Redesigning a nanobody against a DUF86 domain-containing protein

The starting design is a 117-residue nanobody set against a largely helical site on a DUF86 domain-containing protein from Candidatus Methanollivieraceae.

Target: MNELTRALVEALQKDLGFLAKGVIAHSCEEIEKNDSNLKKEDLPILFDHVEKRIAFIKDEITARRIVGQLSDRFG

Starting design: QVQLQESGGGLVQPGGSLRLSCAASGSLSGIDVLGWYRQAPGKQRELVAAISNDDDTVYADSVKGRFTISRDNAKNTVYLQMNSLKPEDTAVYYCTAMNLRYIIQYWGQGTQVTVSS

Folding the sequences together gives this model.
Amino acid sequence: MNELTRALVEALQKDLGFLAKGVIAHSCEEIEKNDSNLKKEDLPILFDHVEKRIAFIKDEITARRIVGQLSDRFG
Amino acid sequence: QVQLQESGGGLVQPGGSLRLSCAASGSLSGIDVLGWYRQAPGKQRELVAAISNDDDTVYADSVKGRFTISRDNAKNTVYLQMNSLKPEDTAVYYCTAMNLRYIIQYWGQGTQVTVSS
Repeated sequence: MNELTRALVEALQKDLGFLAKGVIAHSCEEIEKNDSNLKKEDLPILFDHVEKRIAFIKDEITARRIVGQLSDRFG
Repeated sequence: QVQLQESGGGLVQPGGSLRLSCAASGSLSGIDVLGWYRQAPGKQRELVAAISNDDDTVYADSVKGRFTISRDNAKNTVYLQMNSLKPEDTAVYYCTAMNLRYIIQYWGQGTQVTVSS
């Protein structure tokens, strides 16, 4: 897991616990990336898929809040 | 297809305990997560606890230290041990199975838990 991916997982862990890793890994797969080759330029498209998975787990309002925080921090 | 059947709900006094069970049948291929959601009247359904295929667990802050999720892989059953129950735990509790890759979720019918004096 590269440094960027690790930081994203850690940022989500407060809200999602162990689900954070799966949310990031599967979102990477959707954009034909993985936890070793994700780059900062991938983040806008990645965050669309992250938002969908958080909305699935929680709800749309919570998902937009969490992804907004990620975008502010990493973006 | 996955079918989920909950049991163990009921009426209990504050401070009491209940153990919920959820028997899973069908194909669990692709299922990443088993868990419990709850929904109180007039509120949104919320994640209570989840367990991964590697037995990692996560809990809602409101239940940490009081609830424990576990699984018995031989029986394809997931459990929720609920201790120190409070009136605010009153809800319908739903067992769920999730495929996070394809965003697919299966639900049980729900079991009512009522915590009242």

Numbering is sequential along each chain. The binder's Val33 (CDR1) and Ala50, Ser52, Asp56 and Val58 (CDR2) surround target Phe18. In CDR3, Met98, Leu100, Ile103 and Gln105 rest on target Phe56, while Arg101 forms a salt bridge with target Glu29. Framework Tyr37 hydrogen-bonds to the backbone of target Ile57.

Every structure and effect described here is computed, not measured. Substitutions are always in the binder, and each variant is made from and compared with the working design, the best so far.

1. Problem: What do S52Y in CDR2 and M98I, I103F and I104M in CDR3 do? Solution: Predicted affinity is far lower. Ser52 lay against target Phe18 and the other three touched Phe56, but the variant cannot be placed reliably. Larger rings may crowd both patches, though no single substitution can be blamed.

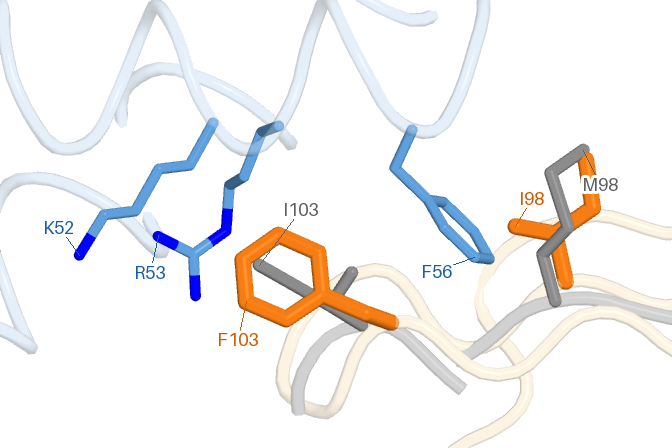
I103F and M98I near target Lys52, Arg53 and Phe56, with old side chains gray, new ones orange and target residues blue. Here and below, any dashes link polar atoms that lie close in one sampled model; a bond that most other predictions lack is treated as absent in the text.

2. Problem: How do S52R and T57N in CDR2 fare? Solution: They bring a large predicted loss. Position 52 still meets target Phe18 and position 57 still grazes it, so the contacts leave the result unexplained. A long, charged arginine may fit poorly where serine sat.

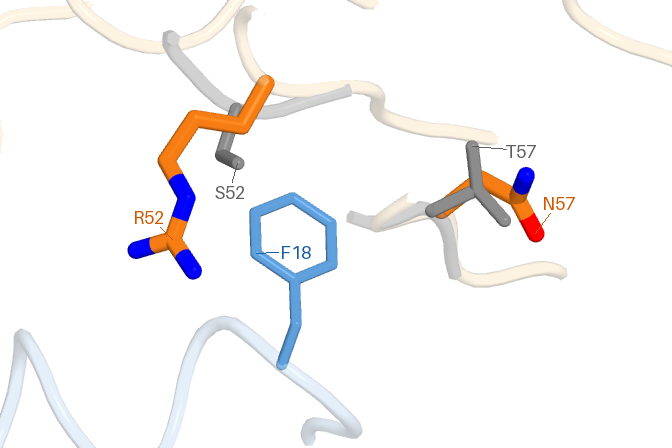
S52R and T57N beside target Phe18.

3. Problem: What follows from D55G in CDR2 with I103L in CDR3? Solution: A predicted gain makes this the working design. Leu103 covers target Lys52, Arg53 and Phe56 as isoleucine did, and position 55 has no steady contact before or after. Leucine's shape or glycine's flexibility could be responsible.

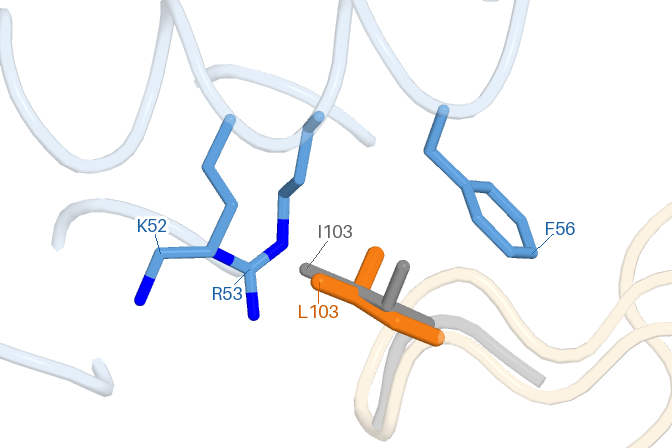
I103L with target Lys52, Arg53 and Phe56.

4. Problem: What is the effect of D56Q and V58I in CDR2? Solution: Predicted affinity is lower. Both positions stay on target Phe18, while position 58 trades Leu19 for Gly17. The longer side chains may sit less comfortably around the ring.

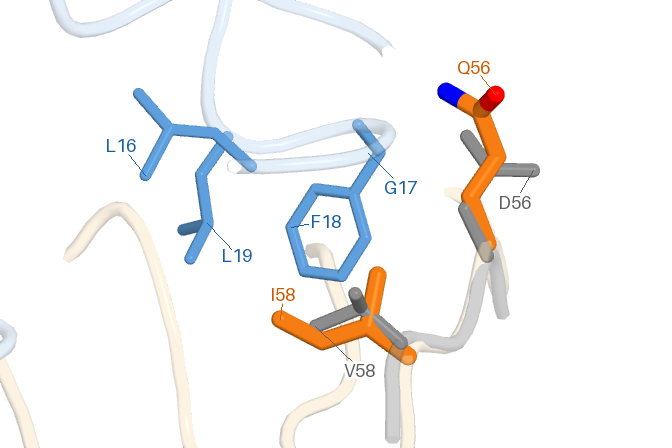
V58I and D56Q by target Leu16, Gly17, Phe18 and Leu19.

5. Problem: What happens with L100I and L103I in CDR3? Solution: The result is a predicted loss. Ile100 adds contacts with target Leu19 and His26, but position 103 lets go of Lys52, and binder Arg101 loses its salt bridge to Glu30 and its packing on Glu29. Branching nearer the backbone may shift the loop.

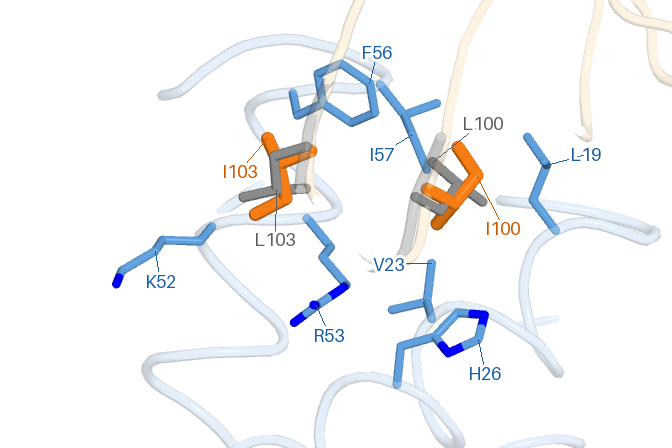
L100I and L103I among target Leu19, His26, Lys52, Arg53, Phe56 and Ile57.

6. Problem: How does D56L in CDR2 combine with R101S in CDR3? Solution: Predicted affinity falls sharply. Leu56 stays on target Phe18, and Ser101 keeps the backbone hydrogen bond to Arg53, but arginine's salt bridges to Glu29 and Glu30 vanish. Losing that charge pairing is the likely cost.

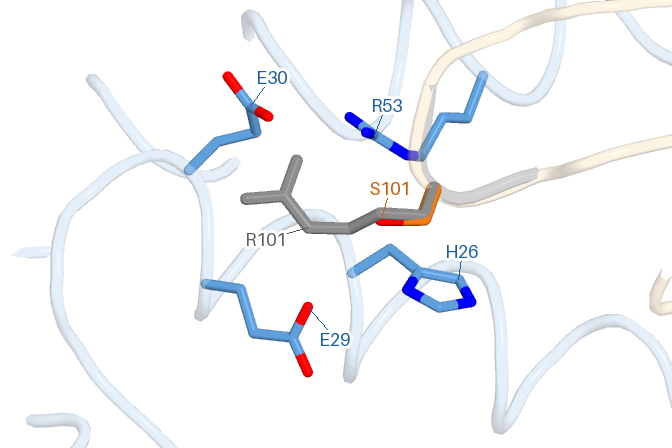
R101S facing target His26, Glu29, Glu30 and Arg53.

7. Problem: What about R101L and L103Y in CDR3? Solution: The predicted loss is large. Tyr103 adds hydrogen bonds to target Glu30 and Arg53, but Leu101 cannot form salt bridges, and binder Met98 leaves Phe56. Two setbacks without Arg101 suggest that its charge matters.

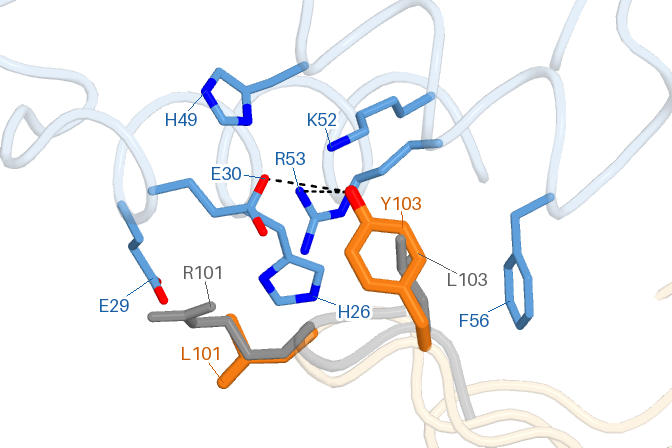
L103Y and R101L near target Glu29, Glu30, Arg53 and Phe56.

8. Problem: What comes of V33I, D56G, L100I and R101L, spanning all three CDRs? Solution: Predicted affinity is much lower. No dependable pose emerges, so new contacts cannot be read. The first two positions flanked target Phe18, and the missing Arg101 is again a suspect.

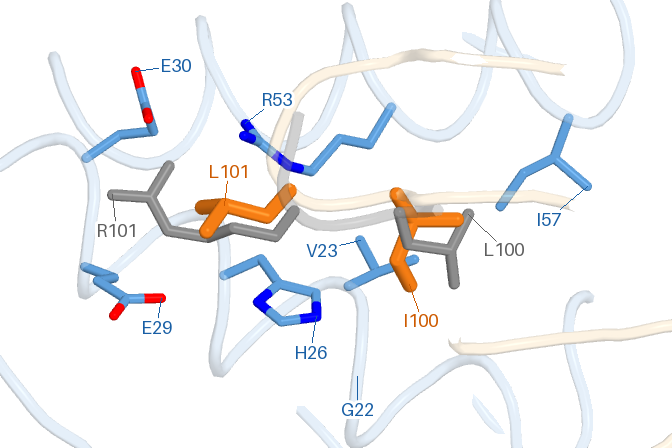
L100I and R101L near target His26, Glu29, Glu30 and Arg53.

9. Problem: How do L100I and Q105K in CDR3 perform? Solution: Predicted affinity is higher, and both are carried forward. Lys105 stays on target Phe56 and adds a hydrogen bond to its backbone. Ile100 moves from Phe56 and Ile57 to Leu19, and binder Met98 loses Phe56. Since L100I also appeared in losing variants, lysine's new bond is a plausible, unproven cause.

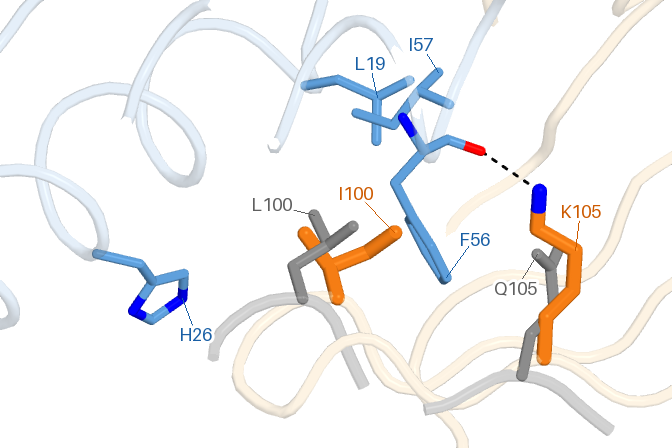
L100I and Q105K with target Leu19, His26, Phe56 and Ile57.

10. Problem: What do I51Q in CDR2 and N99G, I100V and I104T in CDR3 yield? Solution: They yield a large predicted loss. Val100 touches target His26 instead of Leu19, while the other three remain marginal to the interface. The contacts explain little, and the loops may have lost internal support.

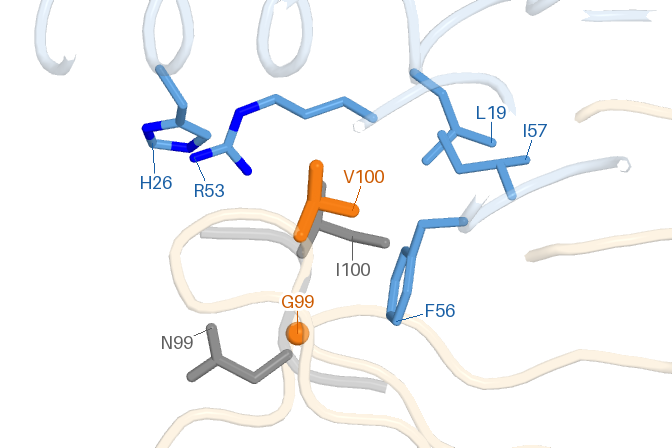
I100V and N99G near target Leu19, His26, Arg53 and Phe56.

11. Problem: What is the outcome of T57A in CDR2 with L103D in CDR3? Solution: Predicted affinity drops. Asp103 forms a salt bridge with target Arg53 but lies near the like-charged Glu30 and offers Phe56 less nonpolar surface, which may outweigh that bridge. Position 57 only brushes Phe18 either way.

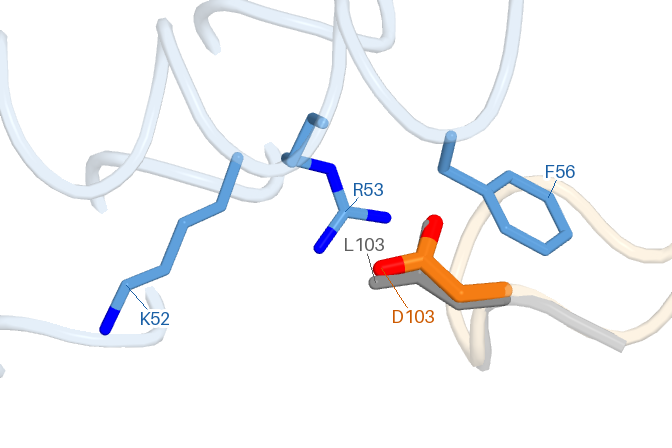
L103D beside target Lys52, Arg53 and Phe56.

12. Problem: How do I104S and K105V in CDR3 compare? Solution: They give a predicted loss. Val105 still touches target Phe56 but lacks lysine's hydrogen bond to its backbone, supporting a role for that bond. Position 104 remains peripheral.

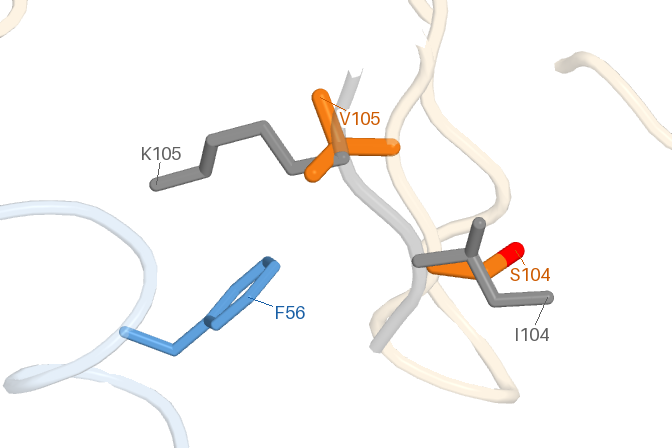
K105V and I104S next to target Phe56.

13. Problem: What results from V33G, V58N, L103P and I104L, across the three CDRs? Solution: Predicted affinity is far lower. The pose shifts: positions 33 and 58 leave target Phe18, Pro103 swaps Arg53 and Phe56 for His26, and binder Arg101 loses its backbone bond to Arg53. New hydrogen bonds from Asn58 to target Asp15, Leu16 and Lys58 apparently cannot compensate.

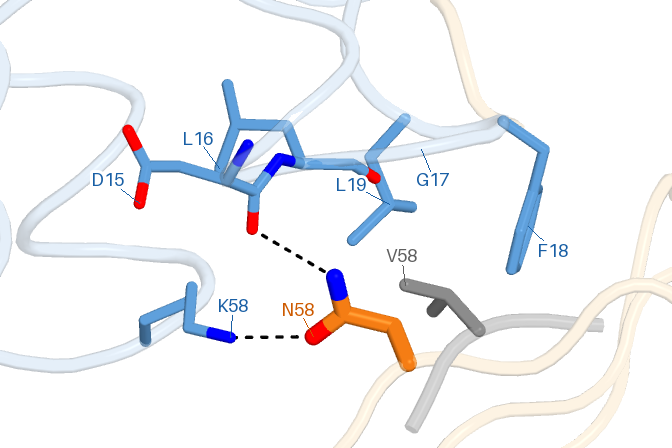
V58N among target Asp15, Leu16, Phe18, Leu19 and Lys58.

14. Problem: What do V33R in CDR1 and S52V in CDR2 produce? Solution: A large predicted loss follows. Both original residues lay against target Phe18, and the variant's placement is uncertain. Arginine's bulk and charge probably suit this nonpolar patch badly, though valine may contribute.

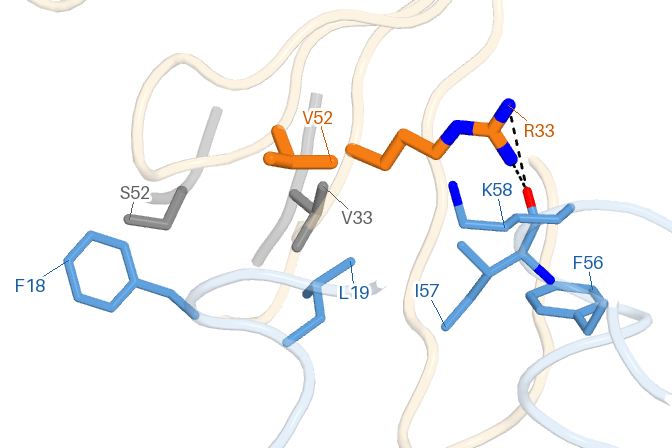
V33R and S52V near target Phe18 and Leu19.

15. Problem: What happens when CDR3 takes N99D, L103G, I104L and K105R? Solution: Predicted affinity is much lower. Arg105 preserves the hydrogen bond to the backbone of target Phe56, but Gly103 gives up Arg53 and scarcely reaches Phe56. With positions 99 and 104 peripheral, the missing side chain is the likeliest cause.

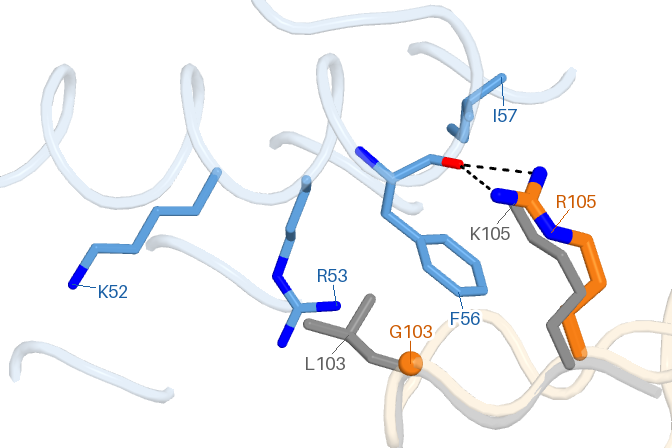
L103G and K105R with target Arg53, Phe56 and Ile57.

16. Problem: How do D56E and V58K in CDR2 fare with I100R and L103K in CDR3? Solution: The predicted loss is steep. No trustworthy pose is found. Three nonpolar residues that covered target Phe18, Leu19 and Phe56 become positively charged, and burying them near Arg53 or those nonpolar patches is probably costly.

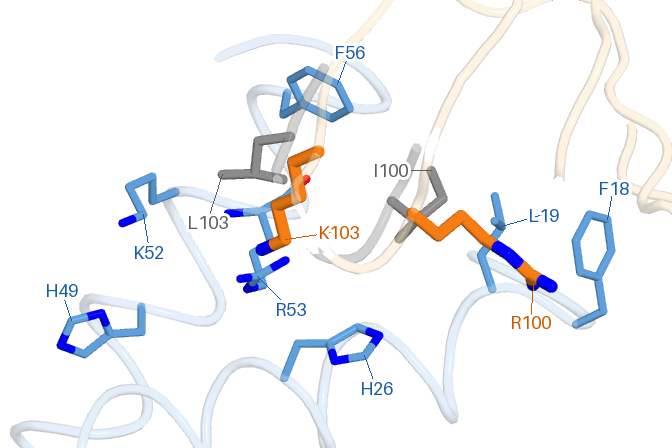
I100R and L103K, laid onto the working design's pose, near target Leu19, Arg53 and Phe56.

17. Problem: What is the effect of S29A in CDR1, D54E and V58T in CDR2, and L103Y in CDR3? Solution: There is a predicted gain, and all four are kept. Tyr103 covers target Lys52, Arg53 and Phe56 and hydrogen-bonds to Arg53. Thr58 retains only Phe18, and positions 29 and 54 make no steady contact. Binder Ile100 exchanges Leu19 for Gly22, His26 and Ile57. Tyrosine may help now that Arg101 is present, unlike in variant 7, but its effect is not isolated.

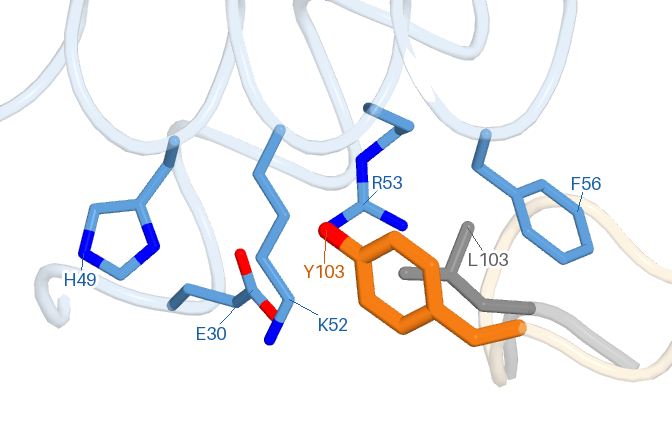
L103Y with target Glu30, Lys52, Arg53 and Phe56.

Variant 17 is the best overall, with a confidently modelled interface and far higher predicted affinity than the start. It carries S29A, D54E, D55G, V58T, L100I, I103Y and Q105K.

Final design: QVQLQESGGGLVQPGGSLRLSCAASGSLAGIDVLGWYRQAPGKQRELVAAISNEGDTTYADSVKGRFTISRDNAKNTVYLQMNSLKPEDTAVYYCTAMNIRYYIKYWGQGTQVTVSS

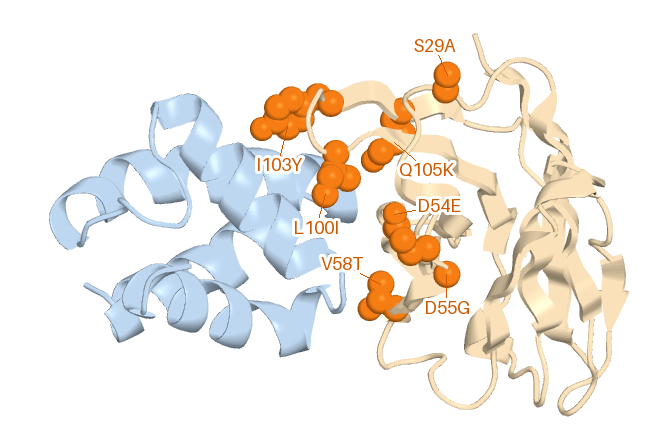
The final complex, with the target pale blue, the binder pale orange and side chains that differ from the start as orange spheres.

The predictions favor a binder that covers two aromatic residues of this target. Around target Phe18, they favor compact side chains: Val33, Ala50, Ser52, Asp56 and valine or threonine at 58. Around target Phe56, they favor Met98, leucine or tyrosine at 103, and Lys105 reaching the backbone. Position 100 suits leucine or isoleucine, with its backbone bonded to target Arg53. Arg101 supplies the positive charge for target Glu29, and Tyr37 holds the backbone of target Ile57.

Because substitutions always come in groups, individual preferences remain inferences. The predictions argue against removing Arg101, adding bulk or positive charge beside Phe18, and placing glycine, proline or a charged residue at 103. They favor new hydrogen bonds where the packing on both phenylalanines and the Arg101 salt bridge survive.